# Side-chain swaps in a minibinder against a bacterial N-acetyltransferase domain

The target is a bacterial protein containing an N-acetyltransferase domain. Its binding site combines the acidic E54, E56 and E82, the polar Q21 and N25, and a largely hydrophobic group including Y53, V58, P81, A83 and F86.

Target sequence: MHHNPPLLRTATHADMHAIWQIDVNVFGEDVYPAFFFRQAMDLWPELLLVAEYEGELVGYVLGGIGQERSQGWVLSLAVLPEARGFGLAERMMRQMEANQQALQIRELRLTVDPANPAQRLYYRLGYQQVEEVENYFGAGEHRLVLVKQLAE

The binder, a 78-residue miniprotein, meets this site with its second and third helices.

Starting sequence: SEFDVDVESLSRRERLAFMDRMYERYLELRRESPGLSPDAERRFEHWRERFMESGGDRQLLIFAYRVFLRLMEQAAAQ

All structures and outcomes here are computed, and only experiments could confirm them. Each candidate makes one swap in the binder and is compared with the current lead, initially the starting design.

## R50→K

Binder R50, in helix 2, forms a salt bridge with target E54. With R50→K, predicted target engagement is comparable to that of the current lead, which stays. Lysine touches E54 without the salt bridge, suggesting that this pairing is dispensable.

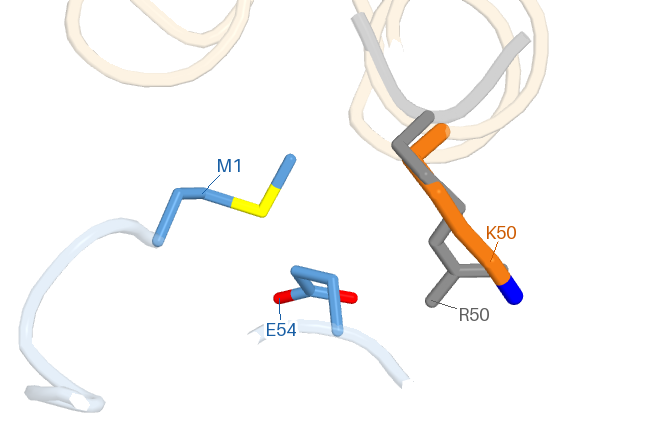
R50→K beside target M1 and E54, with the old side chain gray, the new one orange and target residues blue. Dashes in these pictures mark polar contacts in a single prediction; some don't hold up in repeat predictions, and the text doesn't count them.

## R43→V

Binder R43, in helix 2, makes a hydrogen bond to target N25 and a salt bridge to E82. After R43→V, the predicted affinity is far lower. No reliable bound arrangement emerges, though a short, nonpolar valine could presumably replace neither interaction.

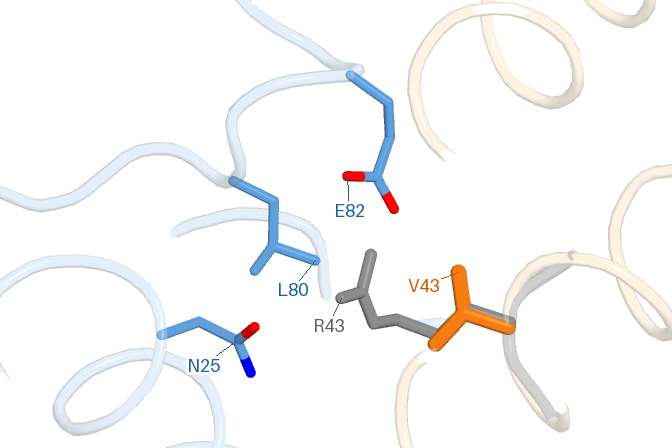
R43→V laid onto the earlier pose, with target N25, L80 and E82.

## R66→K

From helix 3, binder R66 hydrogen-bonds to the target backbone at E82 and R84 and rests against E82 and F86. Introducing R66→K decreases the computed affinity. Lysine retains only contact with E82; binder R70 gains a salt bridge there, while binder R43 loses its bond to N25. Charge alone apparently cannot replace arginine's array of hydrogen-bond donors.

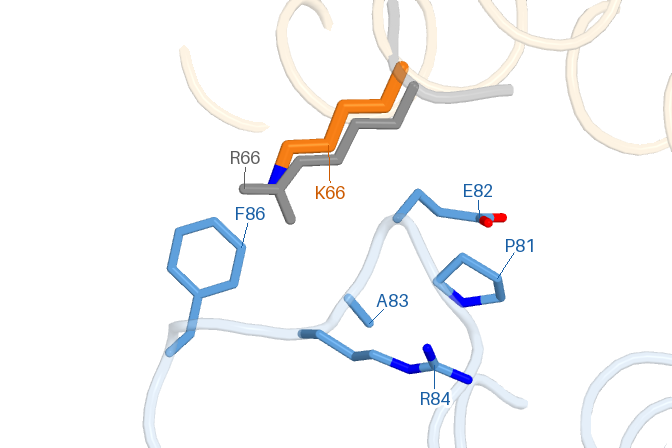
R66→K with target P81, E82, A83, R84 and F86.

## R43→Q

This candidate puts glutamine where binder R43 links target N25 and E82. For this binder, R43→Q is predicted to hinder binding greatly. Glutamine hydrogen-bonds only to E82, and binder D39 loses target Q21 and N25. A neutral amide seems unable to hold both parts of the site.

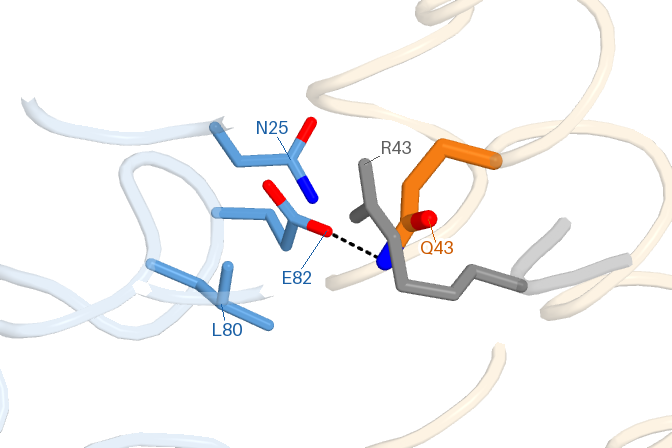
R43→Q with target N25, L80 and E82.

## R43→A

Alanine trims the same link between target N25 and E82 to a methyl group. The computed verdict on R43→A is that it strongly destabilizes binding. Alanine only grazes E82, the binder shifts, and its D39 and H46 lose hydrogen bonds to the target. The arginine probably helps position the whole helix.

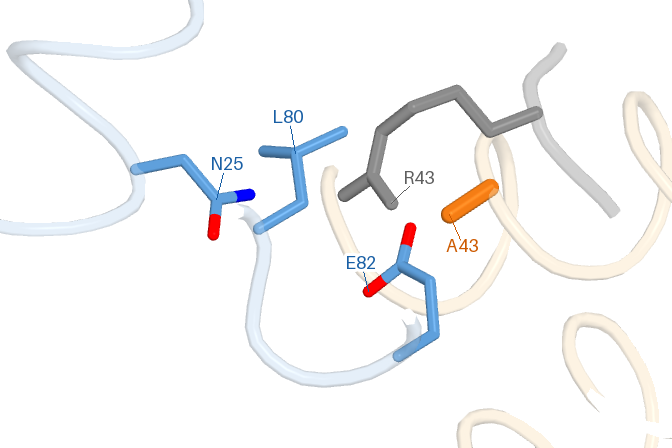
R43→A with target N25, L80 and E82.

## Q59→I

Binder Q59, in helix 3, touches and hydrogen-bonds to target H3. The model estimates that Q59→I boosts binding, and this candidate becomes the current lead. Isoleucine lies against target Y53 and F86, while binder R66 loses contact with F86. Covering these aromatic rings may be worth more than a bond near the target's N-terminus.

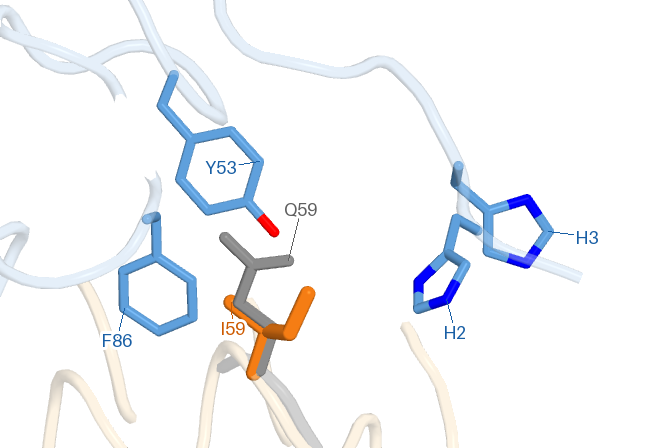
Q59→I with target H2, H3, Y53 and F86.

## R50→Y

In the current lead, now carrying I59, binder R50 touches target E54 and pairs with its charge. The predicted effect of R50→Y is reduced target engagement. Tyrosine, like lysine, keeps the contact without the salt bridge, so the difference may lie in lysine's positive charge or flexibility.

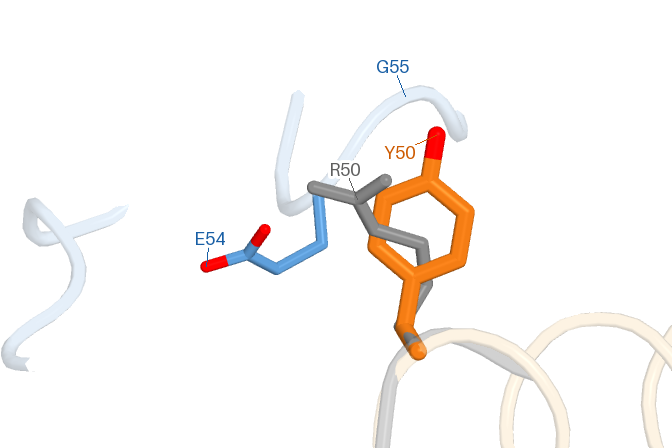
R50→Y with target E54 and G55.

## L60→Y

Binder L60, in helix 3, sits against target Y53 and E54. After L60→Y, the modelled affinity is much lower. Tyrosine scarcely meets either residue, and binder H46 loses its bond to the E54 backbone. The larger, rigid ring probably does not fit the space that leucine fills.

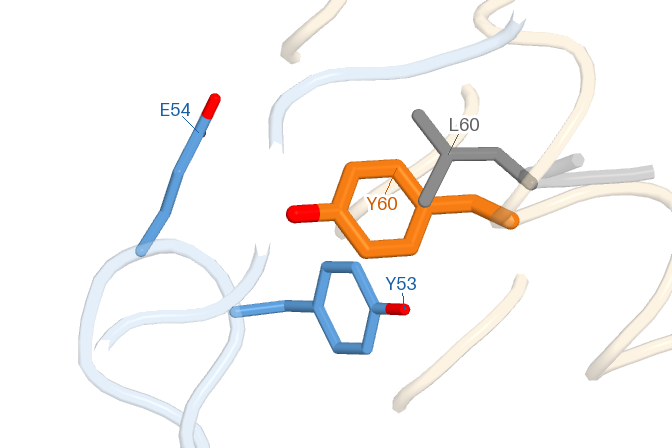
L60→Y with target Y53 and E54.

## R42→I

Binder R42, in helix 2, forms a salt bridge with target E56. Introducing R42→I decreases the expected affinity. Isoleucine makes no lasting target contact, binder H46 moves its hydrogen bond from the E54 backbone to E56, and binder D39 loses its bond to N25. Losing the charge pair plausibly unsettles these neighbours.

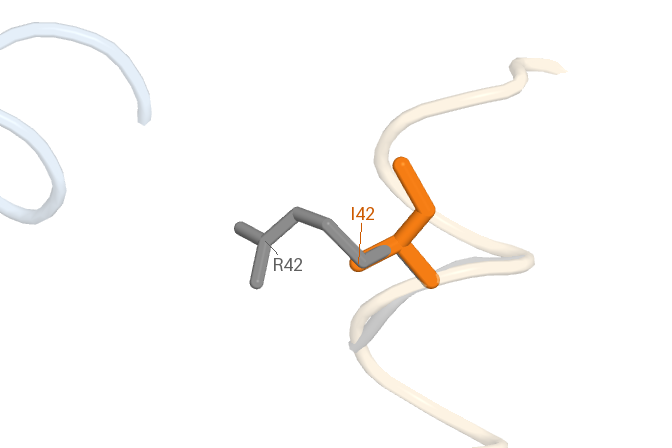
R42→I, with the old binder laid onto the new pose and no target residue close enough to draw.

## I59→N

Binder I59 contacts target Y53 and F86. For this binder, I59→N is predicted to be roughly binding-neutral, so isoleucine stays. Asparagine touches target M1 and F86. Its tolerance argues against hydrophobicity alone explaining the earlier gain; contact with F86, which both residues share, may matter more.

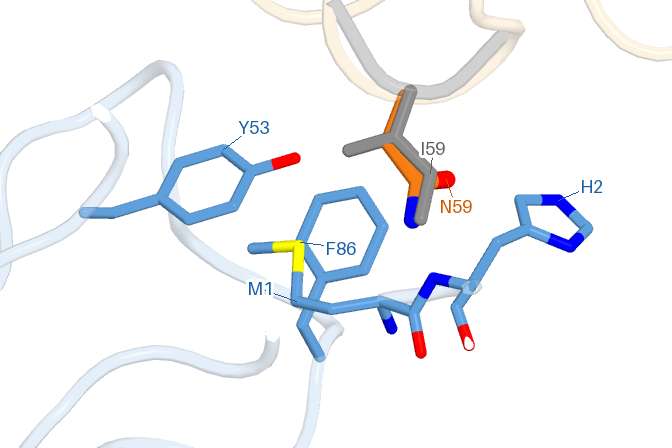
I59→N with target M1, H2, Y53 and F86.

## R43→N

This swap places a short amide where binder R43 reaches target N25 and E82. The computed verdict is that R43→N destabilizes binding. Asparagine hydrogen-bonds to E82 but misses N25, and binder D39, R42 and H46 lose their previous polar bonds. Arginine's combination of reach and charge again appears important.

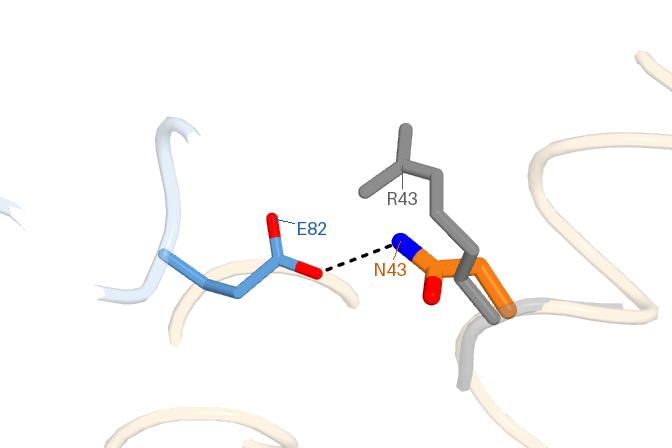
R43→N beside target E82, with the old binder laid onto the new pose.

## D39→Q

Binder D39, in helix 2, touches target Q21 and hydrogen-bonds to N25. The model estimates that D39→Q diminishes binding. Glutamine still bonds to N25 but leaves Q21, while binder R42 loses its salt bridge and binder W47 trades contact with target Y53 for E82. Keeping the bond with a longer side chain may displace the helix.

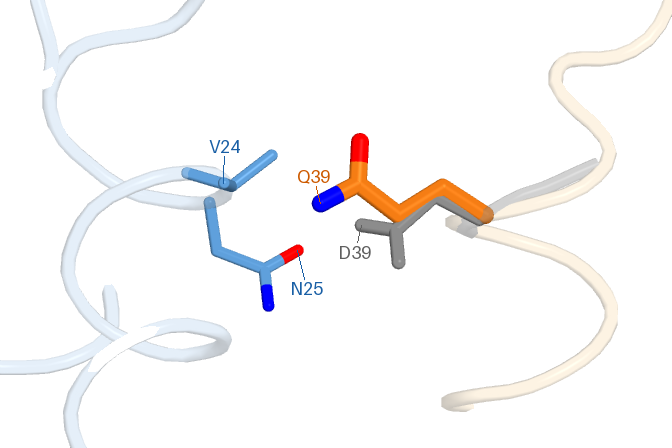
D39→Q beside target V24 and N25, with the old binder laid onto the new pose.

## R66→Q

Binder R66 touches target E82 and bonds to the backbone of E82 and R84. With R66→Q, predicted target engagement falls far below that of the current lead. Glutamine touches E82 without either backbone bond, and helix 2 contacts rearrange. Lysine also loses these bonds, but glutamine gives up the charge too, which may add to the cost.

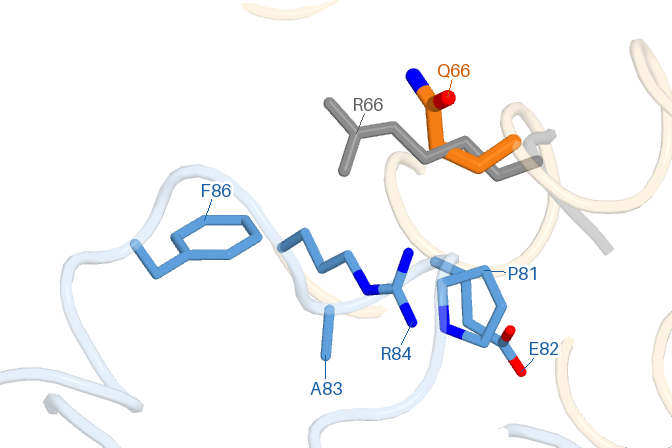
R66→Q with target P81, E82, A83, R84 and F86.

## R43→Q alongside I59

Glutamine again replaces binder R43, the partner of target N25 and E82, this time with I59 present. After R43→Q, the computed affinity is far lower. Glutamine bonds only to E82, and binder R42 loses its salt bridge. The swap in helix 3 evidently does not compensate.

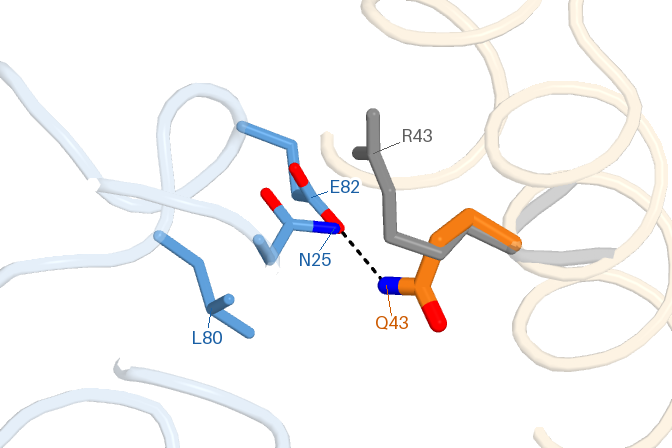
R43→Q beside target N25, L80 and E82, with the old binder laid onto the new pose.

## H46→K

Binder H46, in helix 2, bonds to the backbone of target E54 and leans on E56. Introducing H46→K leaves the predicted affinity about unchanged, and histidine stays. Binder K46 and R50 both gain salt bridges to E56 as binder R42 loses its own, so gains and losses may cancel.

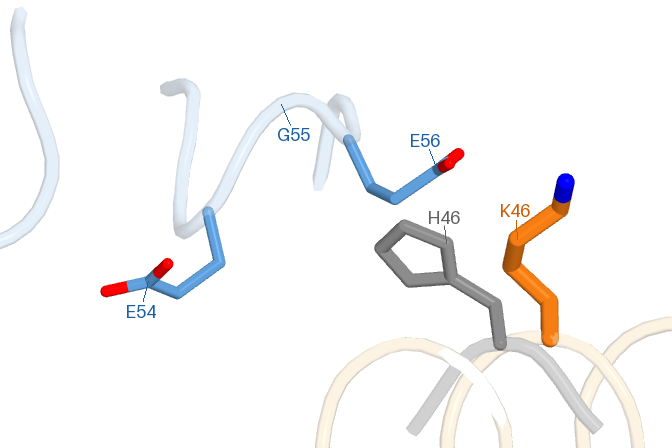
H46→K with target E54, G55 and E56.

## D39→L

Leucine replaces binder D39, which contacts target Q21 and bonds to N25. For this binder, D39→L is modelled as roughly binding-neutral, and aspartate stays. Leucine keeps the Q21 contact, but binder positions 39, 43 and 70 all lose hydrogen bonds to N25. Those bonds therefore seem dispensable here, hinting that R43 matters chiefly through target E82.

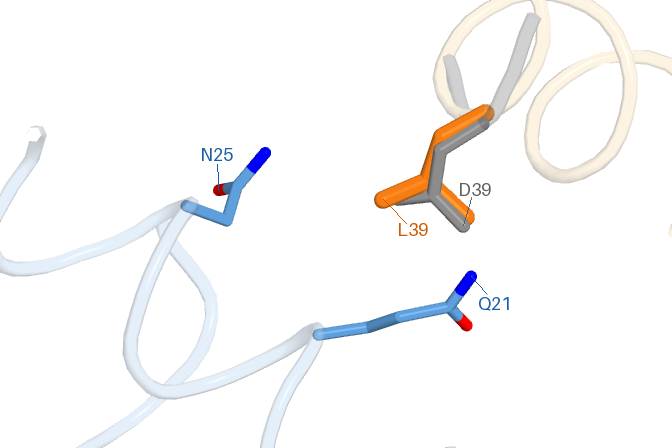
D39→L with target Q21 and N25.

## F18→L

Binder F18, in helix 1, has no persistent contact with the target. The computed verdict is that F18→L stabilizes binding, making this candidate the current lead. Leucine has no persistent contact either, and binder R70 loses its bond to target N25. The contacts do not explain the gain; an effect on the binder's own packing is one possibility.

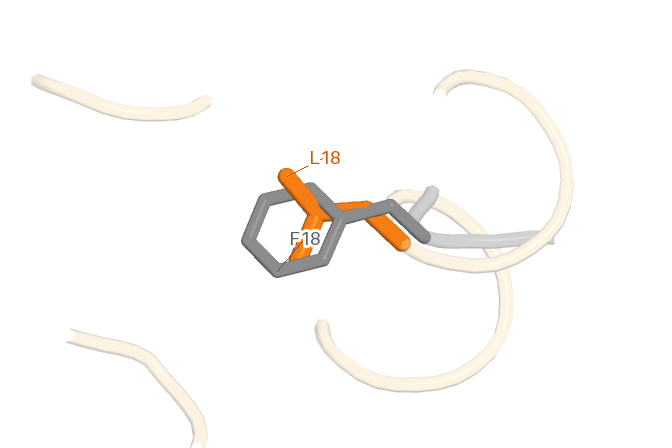
F18→L, with no target residue close enough to draw.

## The design with F18→L and Q59→I

The best design overall carries F18→L and Q59→I. It is predicted to bind better than the starting design, and its interface is modelled with confidence.

Final sequence: SEFDVDVESLSRRERLALMDRMYERYLELRRESPGLSPDAERRFEHWRERFMESGGDRILLIFAYRVFLRLMEQAAAQ

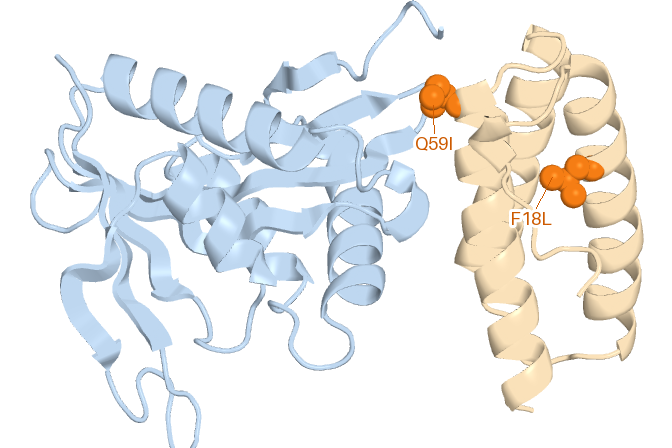
The final complex, with the target pale blue, the binder pale orange and the side chains from F18→L and Q59→I as orange spheres.

The predictions favor a binder that surrounds a hydrophobic centre with positive side chains. Arginine is preferred over every alternative tried at binder positions 43, where it pairs with target E82, and 66, where it bonds to the target backbone. Facing target E54 and E56, the binder fares best with arginine at 42, histidine or lysine at 46, and arginine or lysine at 50.

In the centre, binder W47, L60 and F63 cover target Y53 and its surroundings, although W47 and F63 remain untested. Binder position 59 accepts isoleucine or asparagine, both reaching target F86, and position 39 accepts aspartate or leucine, both touching target Q21. Away from the interface, leucine is favored over phenylalanine at 18. The predictions argue against replacing R43 or R66, and against isoleucine at 42, glutamine at 39 and tyrosine at 50 or 60.